# Editing a minibinder against a BspA family surface protein

A binding site made of loops poses an awkward chemical problem. This one, on a BspA family leucine-rich repeat surface protein from Mycoplasma struthionis, mixes aromatic rings with charged and polar side chains. A binder has to cover the greasy parts without cutting polar groups off from water and leaving them unpaired.

The target sequence: MYQTGRNFAGMFLGSDFNKPIAKWNMTKAKNLSYMFGTVYHEMWSAFNQDISKWNVSNVENFAGMFSGTKFNQDISGWDVSSGKNFSYMFANGYFFNKNLNNWNVSNGKDFSNMFYETFGFDPQSTENWRVKPEANIDSMFSERQGNNYPNWYKKRGSN

The starting binder, 65 residues long: MKKRYKVEFKIYDPKTKEKVYKSEIIKAKSKREFKDKIYELQDKYKKEYGGGDVDPVHPKDLDEQ

The predicted pose of the binder on its target:
Amino acid sequence: MYQTGRNFAGMFLGSDFNKPIAKWNMTKAKNLSYMFGTVYHEMWSAFNQDISKWNVSNVENFAGMFSGTKFNQDISGWDVSSGKNFSYMFANGYFFNKNLNNWNVSNGKDFSNMFYETFGFDPQSTENWRVKPEANIDSMFSERQGNNYPNWYKKRGSN
Amino acid sequence: MKKRYKVEFKIYDPKTKEKVYKSEIIKAKSKREFKDKIYELQDKYKKEYGGGDVDPVHPKDLDEQ
């Protein structure tokens, strides 16, 4: 798809882009930060295309990728093991509700605000995650879901 | 222009130890306004049901084409 670039950062940031892109070749991608996110739109971005078959195994930066979108496709099969930055990935993604317990996030360094105010998301969908002790988990989940936080998050006491 | 979302609130009643579901239609023109209304309704139901947990679940965009 992009021969010289491994960087898709902000490609559709702040747009209402919602066209089929499942066939894009993402095997060389390293940075998808804010690819579909919003920049202080009054409402959510419409993006909700099925990209579950994208090969994201080389992606390191997922920051804000779906922030402020209606995205709710099943990406539980993604290989995110190269991911280092997940900050804001689903922030304000009120419709996202997929179970991510099979994700390998062990290389993750920044999870801050990853699911901040993601109302439909169950934090138990990350119960099996092995998050580095030194990783940033500030505000990773909404404050009003504290009764549903995964045990590994409660033990950190980062709030 | 305000958009409409139907939100269910899953309420844990600590007295009966049962779950109660209440539906609300929320009109908002921004994500901030929507969040403020969600928190307001959570506070309302928490007070009404004896301090039990109130989780917003199953949001539905009522204006989705």

Each design below was made from the best one so far, called the reference, and compared with it. All structures and binding effects were computed, so however plausible, they are only predictions.

## 1. Tyrosine 5 to phenylalanine

Tyr5, in the binder's first strand, lay against the target's Met43, Trp44 and Phe95. Changing it to phenylalanine seemed not to matter for predicted binding, and the starting design remained the reference.

The new ring still met Trp44 and Phe95, though no longer Met43. The hydroxyl apparently contributed little in this hydrophobic setting.

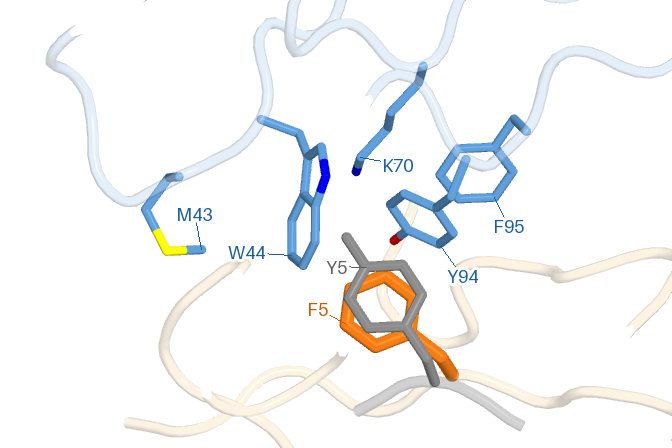
Tyrosine 5 to phenylalanine near the target's Met43, Trp44 and Phe95, with the old side chain gray, the new one orange and target residues blue. Only one of the repeated predictions is pictured each time, with dashes for its possible hydrogen bonds; the text follows the consensus of the predictions, so the two can differ.

## 2. Isoleucine 38 to phenylalanine

Ile38, on the binder's helix, rested against the target's Phe119. Phenylalanine here was a downgrade to predicted binding and was dropped.

The variant could not be placed reliably on the target, so its contacts are unknown. A rigid ring may have been too bulky for the space beside Phe119.

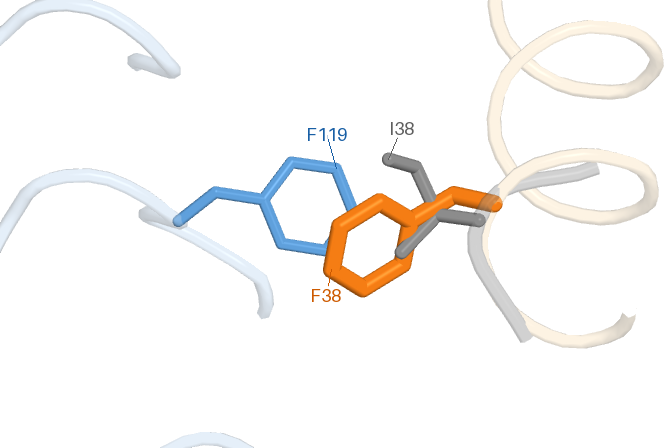
Isoleucine 38 to phenylalanine, overlaid on the reference pose beside the target's Phe119.

## 3. Tyrosine 39 to aspartate

The binder's Tyr39, also helical, hydrogen-bonded to the target's Glu117 and lay against Phe119 and Arg144, with a backbone hydrogen bond to that arginine. With aspartate in its place, binding was expected to decrease, and the reference stood.

No dependable binding arrangement emerged. Aspartate might seem a natural partner for Arg144, but it probably gave up too much ring surface, and it may also have repelled Glu117.

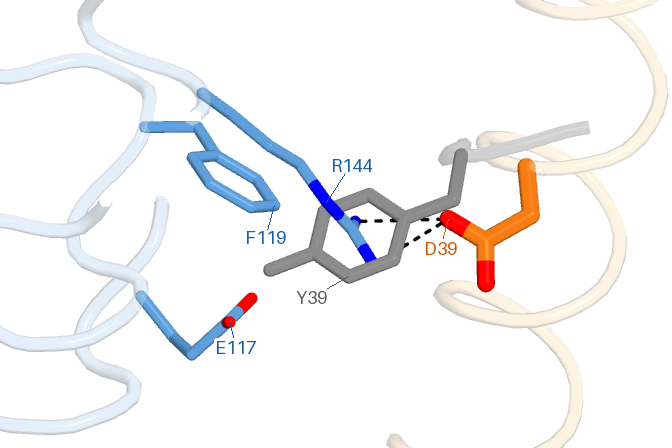
Tyrosine 39 to aspartate, with the target's Glu117, Phe119 and Arg144.

## 4. Lysine 29 to glutamate

Lys29, in a binder loop, only grazed the target's Glu42 and Met43. Under the switch to glutamate, predicted affinity held steady, so lysine stayed.

Glu29 just brushed Met43, and the binder's Lys31 lost a backbone hydrogen bond to the target's Tyr94. Charge evidently counted for little at this fringe position.

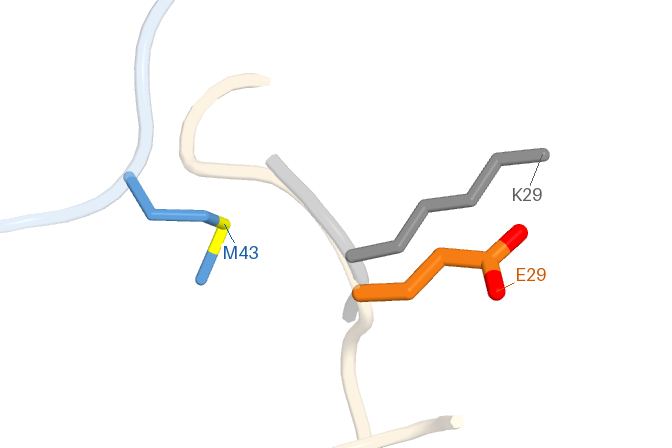
Lysine 29 to glutamate, near the target's Met43.

## 5. Tyrosine 39 to glutamine

This edit put glutamine in place of the binder tyrosine that met the target's Glu117, Phe119 and Arg144. It appeared to hurt modelled binding and was set aside.

The complex was too uncertain to read. Glutamine is uncharged and can hydrogen-bond, which suggests that aspartate's charge was not the whole explanation in design 3. Both lacked tyrosine's broad, flat ring.

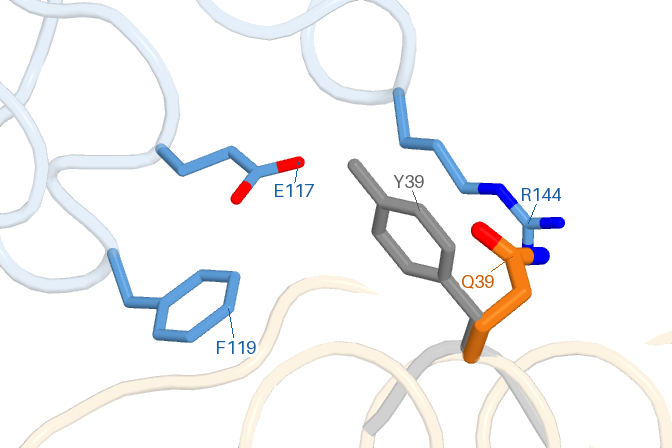
Tyrosine 39 to glutamine, overlaid on the reference pose with the target's Glu117, Phe119 and Arg144.

## 6. Phenylalanine 34 to leucine, proline 56 to isoleucine

The binder's helical Phe34 sat among the target's Trp44, Tyr94 and Phe119, while Pro56, in the third strand, also touched Phe119. Replacing them with leucine and isoleucine amounted to a predicted downgrade, and neither edit was kept.

There was no trustworthy model of the bound state. Leucine may have underfilled the aromatic cluster, or losing proline may have reshaped the strand, but the two effects cannot be separated.

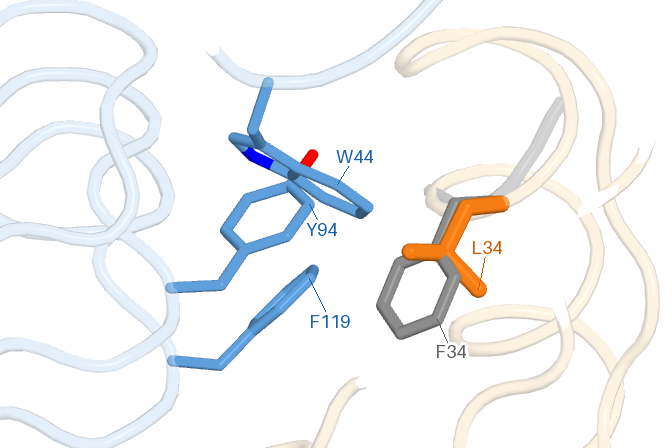
Phenylalanine 34 to leucine, overlaid on the reference pose with the target's Trp44, Tyr94 and Phe119.

## 7. Serine 30 to asparagine, tyrosine 39 to leucine

The binder's loop residue Ser30 touched the target's Glu42, and Tyr39 still lay among Glu117, Phe119 and Arg144. With asparagine and leucine substituted, expected binding fell, leaving the reference unchanged.

The binder's position was again unresolved. Leucine offers neither a ring nor a hydroxyl, so the result fits the earlier edits at 39, although Asn30 could share the responsibility.

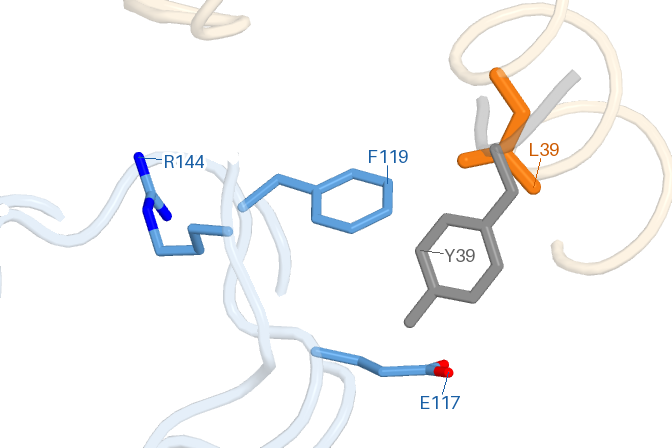
Tyrosine 39 to leucine, with the target's Glu117, Phe119 and Arg144.

## 8. Proline 59 to isoleucine

Pro59, in the binder's third strand, leaned on the target's Phe95. With isoleucine, predicted affinity went up, and this design became the reference.

Ile59 reached the target's Tyr94 as well as Phe95. The binder's Lys31 also settled against the target's Glu42 and lost its hydrogen bond to the Met43 backbone. A beta-branched hydrophobic residue probably suited both the strand and the aromatic surface better than proline did.

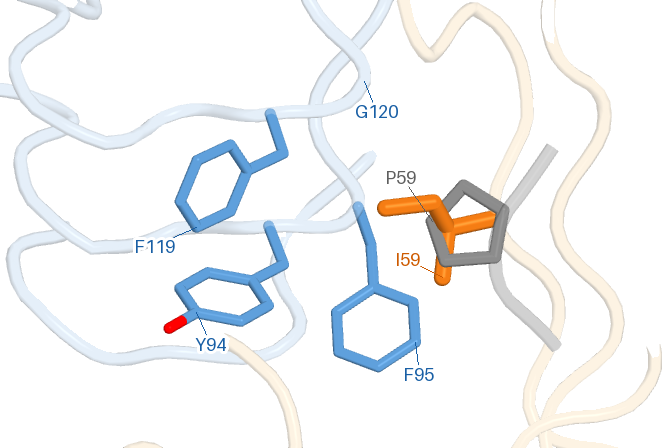
Proline 59 to isoleucine, with the target's Tyr94, Phe95, Phe119 and Gly120.

## 9. Aspartate 55 to arginine

Asp55, in the same binder strand, made only glancing contact with the target's Arg144, Gln145 and Asn148. Arginine seemed to help predicted binding and was carried forward.

Arg55 formed a salt bridge with the target's Asp122 and lay against Asn148, while the binder's Asp53 let go of the target's Asn147. The gain may have come from the longer reach, the new charge pair, or simply removing an acid from Asp122's neighborhood.

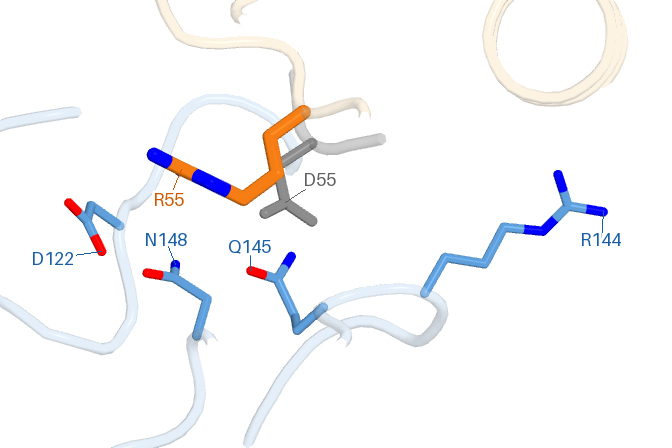
Aspartate 55 to arginine, with the target's Asp122, Arg144, Gln145 and Asn148.

## 10. Tyrosine 5 to valine, glutamate 64 to aspartate

The binder's Tyr5 now touched the target's Trp44 and Phe95, while Glu64, near the binder's end, had no lasting partner. Valine and aspartate together were an upgrade to computed binding, and both entered the reference.

Val5 kept only Trp44, and Asp64 formed a salt bridge with the target's Lys70. Elsewhere on the binder, Lys3 met the target's Met43, Lys31 regained its bond to that residue's backbone, and Lys35 gained a backbone hydrogen bond to Tyr94, while Val57 lost one to Asn97. The new charge pair or a closer fit around the smaller valine could explain the gain, but neither edit was tested alone.

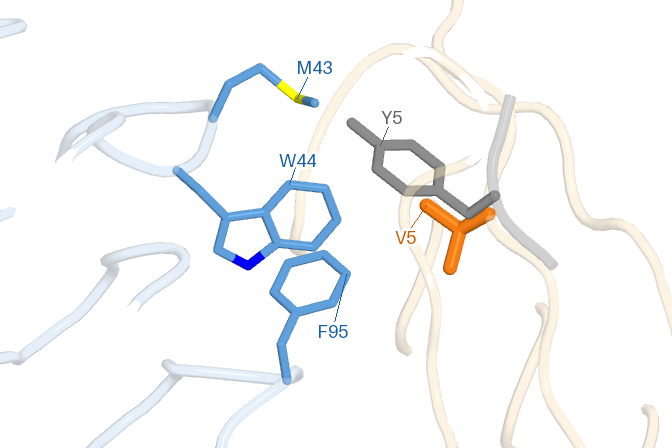
Tyrosine 5 to valine, with the target's Met43, Trp44 and Phe95.

## 11. Arginine 55 to histidine, aspartate 61 to alanine

The binder's Arg55 paired with the target's Asp122 and touched Asn148, while Asp61 paired with Lys70 and touched Phe95. With histidine and alanine in their places, binding was expected to stay level, so the reference was retained.

Both salt bridges vanished. His55 lay against the target's Gln145 and Asn148, and Ala61 kept Phe95. The binder's Lys31 lost its bond to the target's Met43 backbone, and Phe34 left Tyr94. Unless the edits offset each other, neither bridge was essential, perhaps because exposed charges are well solvated anyway.

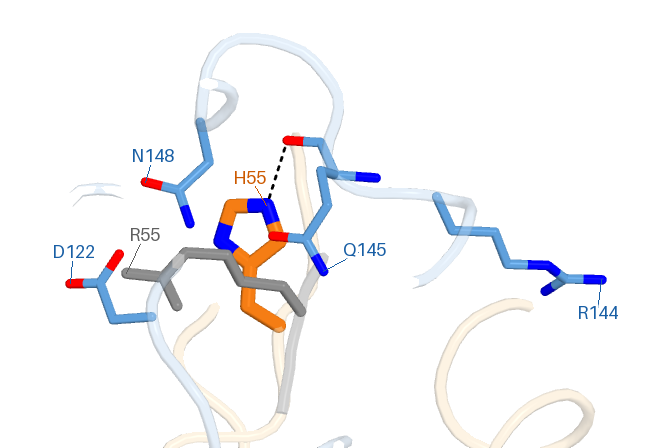
Arginine 55 to histidine, with the target's Asp122, Arg144, Gln145 and Asn148.

## 12. Leucine 41 to tyrosine

Leu41, on the binder's helix, had no persistent contact with the target. Under the change to tyrosine, modelled affinity was about the same, and leucine stayed.

Tyr41 found no partner either, presumably because this position lay away from the interface.

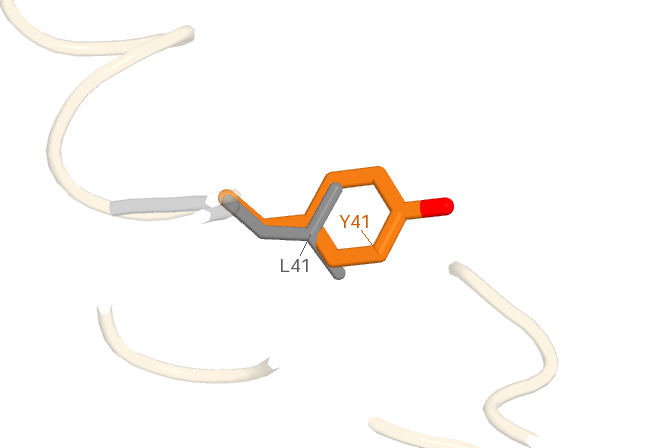
Leucine 41 to tyrosine, with no target residue close enough to draw.

## 13. Serine 30 to alanine

By now the binder's Ser30 only skimmed the target's Glu42 and Met43. Alanine seemed to make no difference to predicted binding and was not adopted.

Ala30 skimmed the same residues, suggesting that the serine hydroxyl was dispensable.

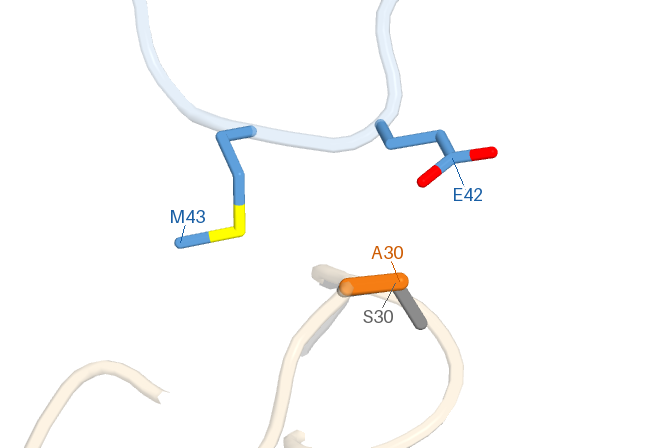
Serine 30 to alanine, beside the target's Glu42 and Met43.

## 14. Isoleucine 59 to valine

In the reference, the binder's Ile59 touched the target's Tyr94, Phe95, Phe119 and Gly120. Trimming it to valine was a predicted upgrade and gave a new reference.

Val59 lost Gly120 but kept the aromatic partners. The binder's Phe34 gained contact with the target's Phe119, and Asp61 with Trp44. The binder's Lys31 traded its earlier contacts with the target's His41 and Glu42 for a side-chain hydrogen bond to the Glu42 backbone. Valine retains the branching with one carbon less, which may have let the surfaces settle more snugly.

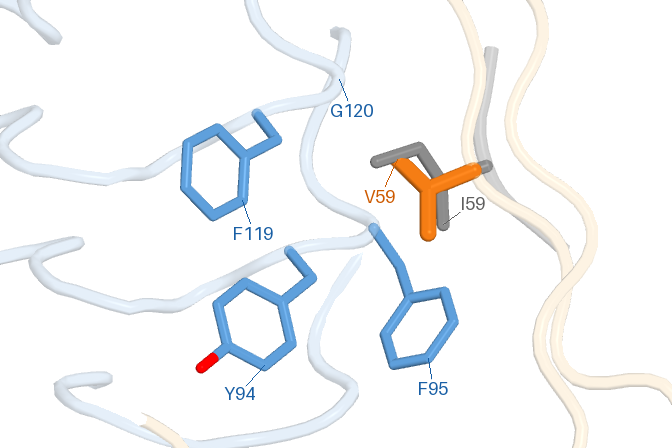
Isoleucine 59 to valine, with the target's Tyr94, Phe95, Phe119 and Gly120.

## 15. Phenylalanine 34 to leucine, tyrosine 39 to aspartate

The binder's Phe34 now met the target's Met43, Tyr94 and Phe119. Tyr39 hydrogen-bonded to the target's Glu143 and lay along Arg144, keeping its backbone bond there. With leucine and aspartate substituted, binding was expected to decrease sharply, and both were discarded.

No credible bound structure was found. Aspartate at 39 had already lowered predicted binding by itself, and removing both rings probably stripped the helix of much of its contact surface. Leucine's own share remains unknown.

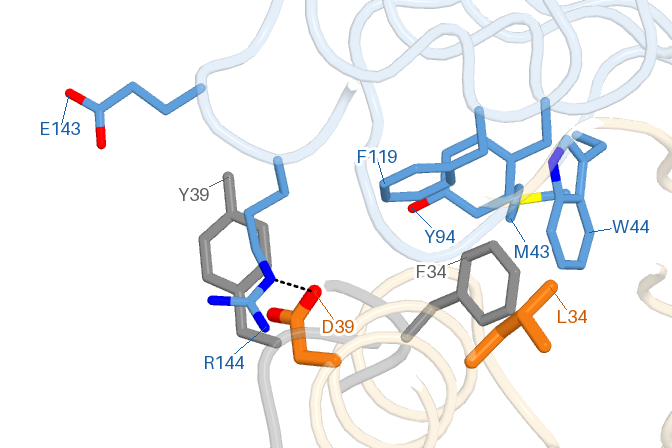
Phenylalanine 34 to leucine and tyrosine 39 to aspartate, with the target's Met43, Trp44, Tyr94, Phe119, Glu143 and Arg144.

## 16. Lysine 29 to glycine

The binder's Lys29 lightly brushed the target's His41 and Met43. With glycine, predicted affinity went down, and lysine was kept.

Gly29 remained marginal, near the target's Glu42 and Met43, but other binder residues shifted. Phe34 lost the target's Met43 and Phe119, Lys31 moved its hydrogen bond from the Glu42 backbone to that of His41, Val5 picked up Phe95, and Lys3 approached the like-charged Lys70. Since glutamate had been tolerated here, glycine's flexibility just ahead of the helix is a likelier cause than the lost charge.

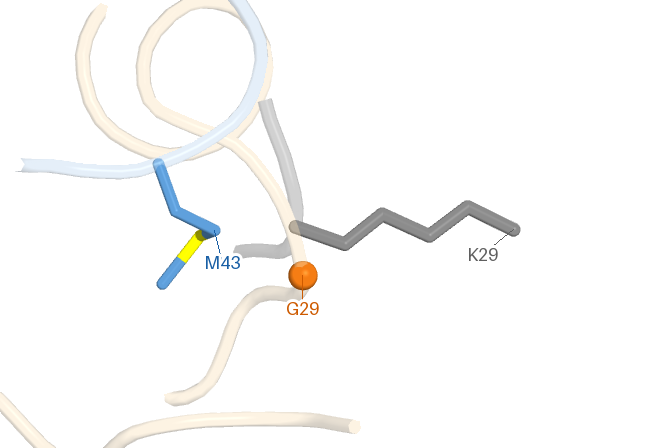
Lysine 29 to glycine, near the target's Met43.

## What the target wants from a binder

Design 14 was the best overall, carrying Val5, Arg55, Val59 and Asp64. Its predicted binding was far better than the start's, and its interface was modelled with confidence.

The final sequence: MKKRVKVEFKIYDPKTKEKVYKSEIIKAKSKREFKDKIYELQDKYKKEYGGGDVRPVHVKDLDDQ

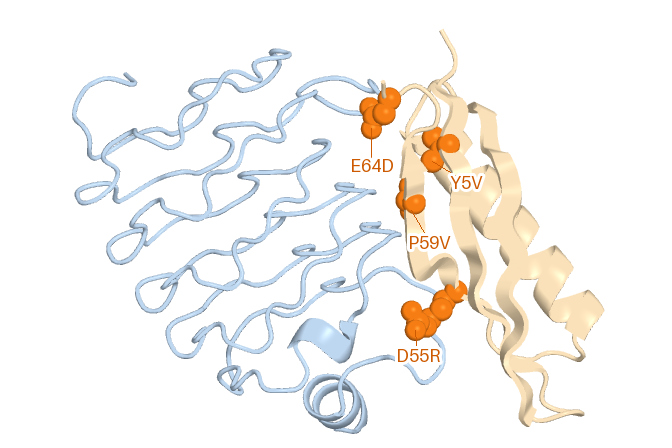
The final complex, with the target pale blue, the binder pale orange and side chains that differ from the start as orange spheres.

The predictions favor a close hydrophobic fit over the target's Tyr94, Phe95 and Phe119, supplied by the binder's Phe34, Ile38, Pro56 and Val59. A small, branched side chain did best at 59, and isoleucine beat phenylalanine at 38. Phe34 and Pro56 look worth keeping, though neither was edited alone. Binder position 5 needed no ring to cover the target's Trp44.

They also favor tyrosine at binder position 39, with its ring against the target's Arg144 and a hydrogen bond to a nearby glutamate. Every design that replaced it had weaker predicted binding.

Around this core, the binder's Lys35 and Asp43 paired with the target's Glu117 and Arg144, and Lys31 bonded to the Glu42 backbone, though none of these was edited. The binder's Asp61 and Asp64 met the target's Lys70. Arginine was preferred to aspartate at binder position 55, but its salt bridge was absent from the final model, so contact with the target's Asn148 may matter more.

The predictions argue against removing the ring at 39, adding one at 38, or putting glycine at 29. Glutamate at 29, alanine at 30 and tyrosine at 41, all at or beyond the edge of the interface, offered no computed gain.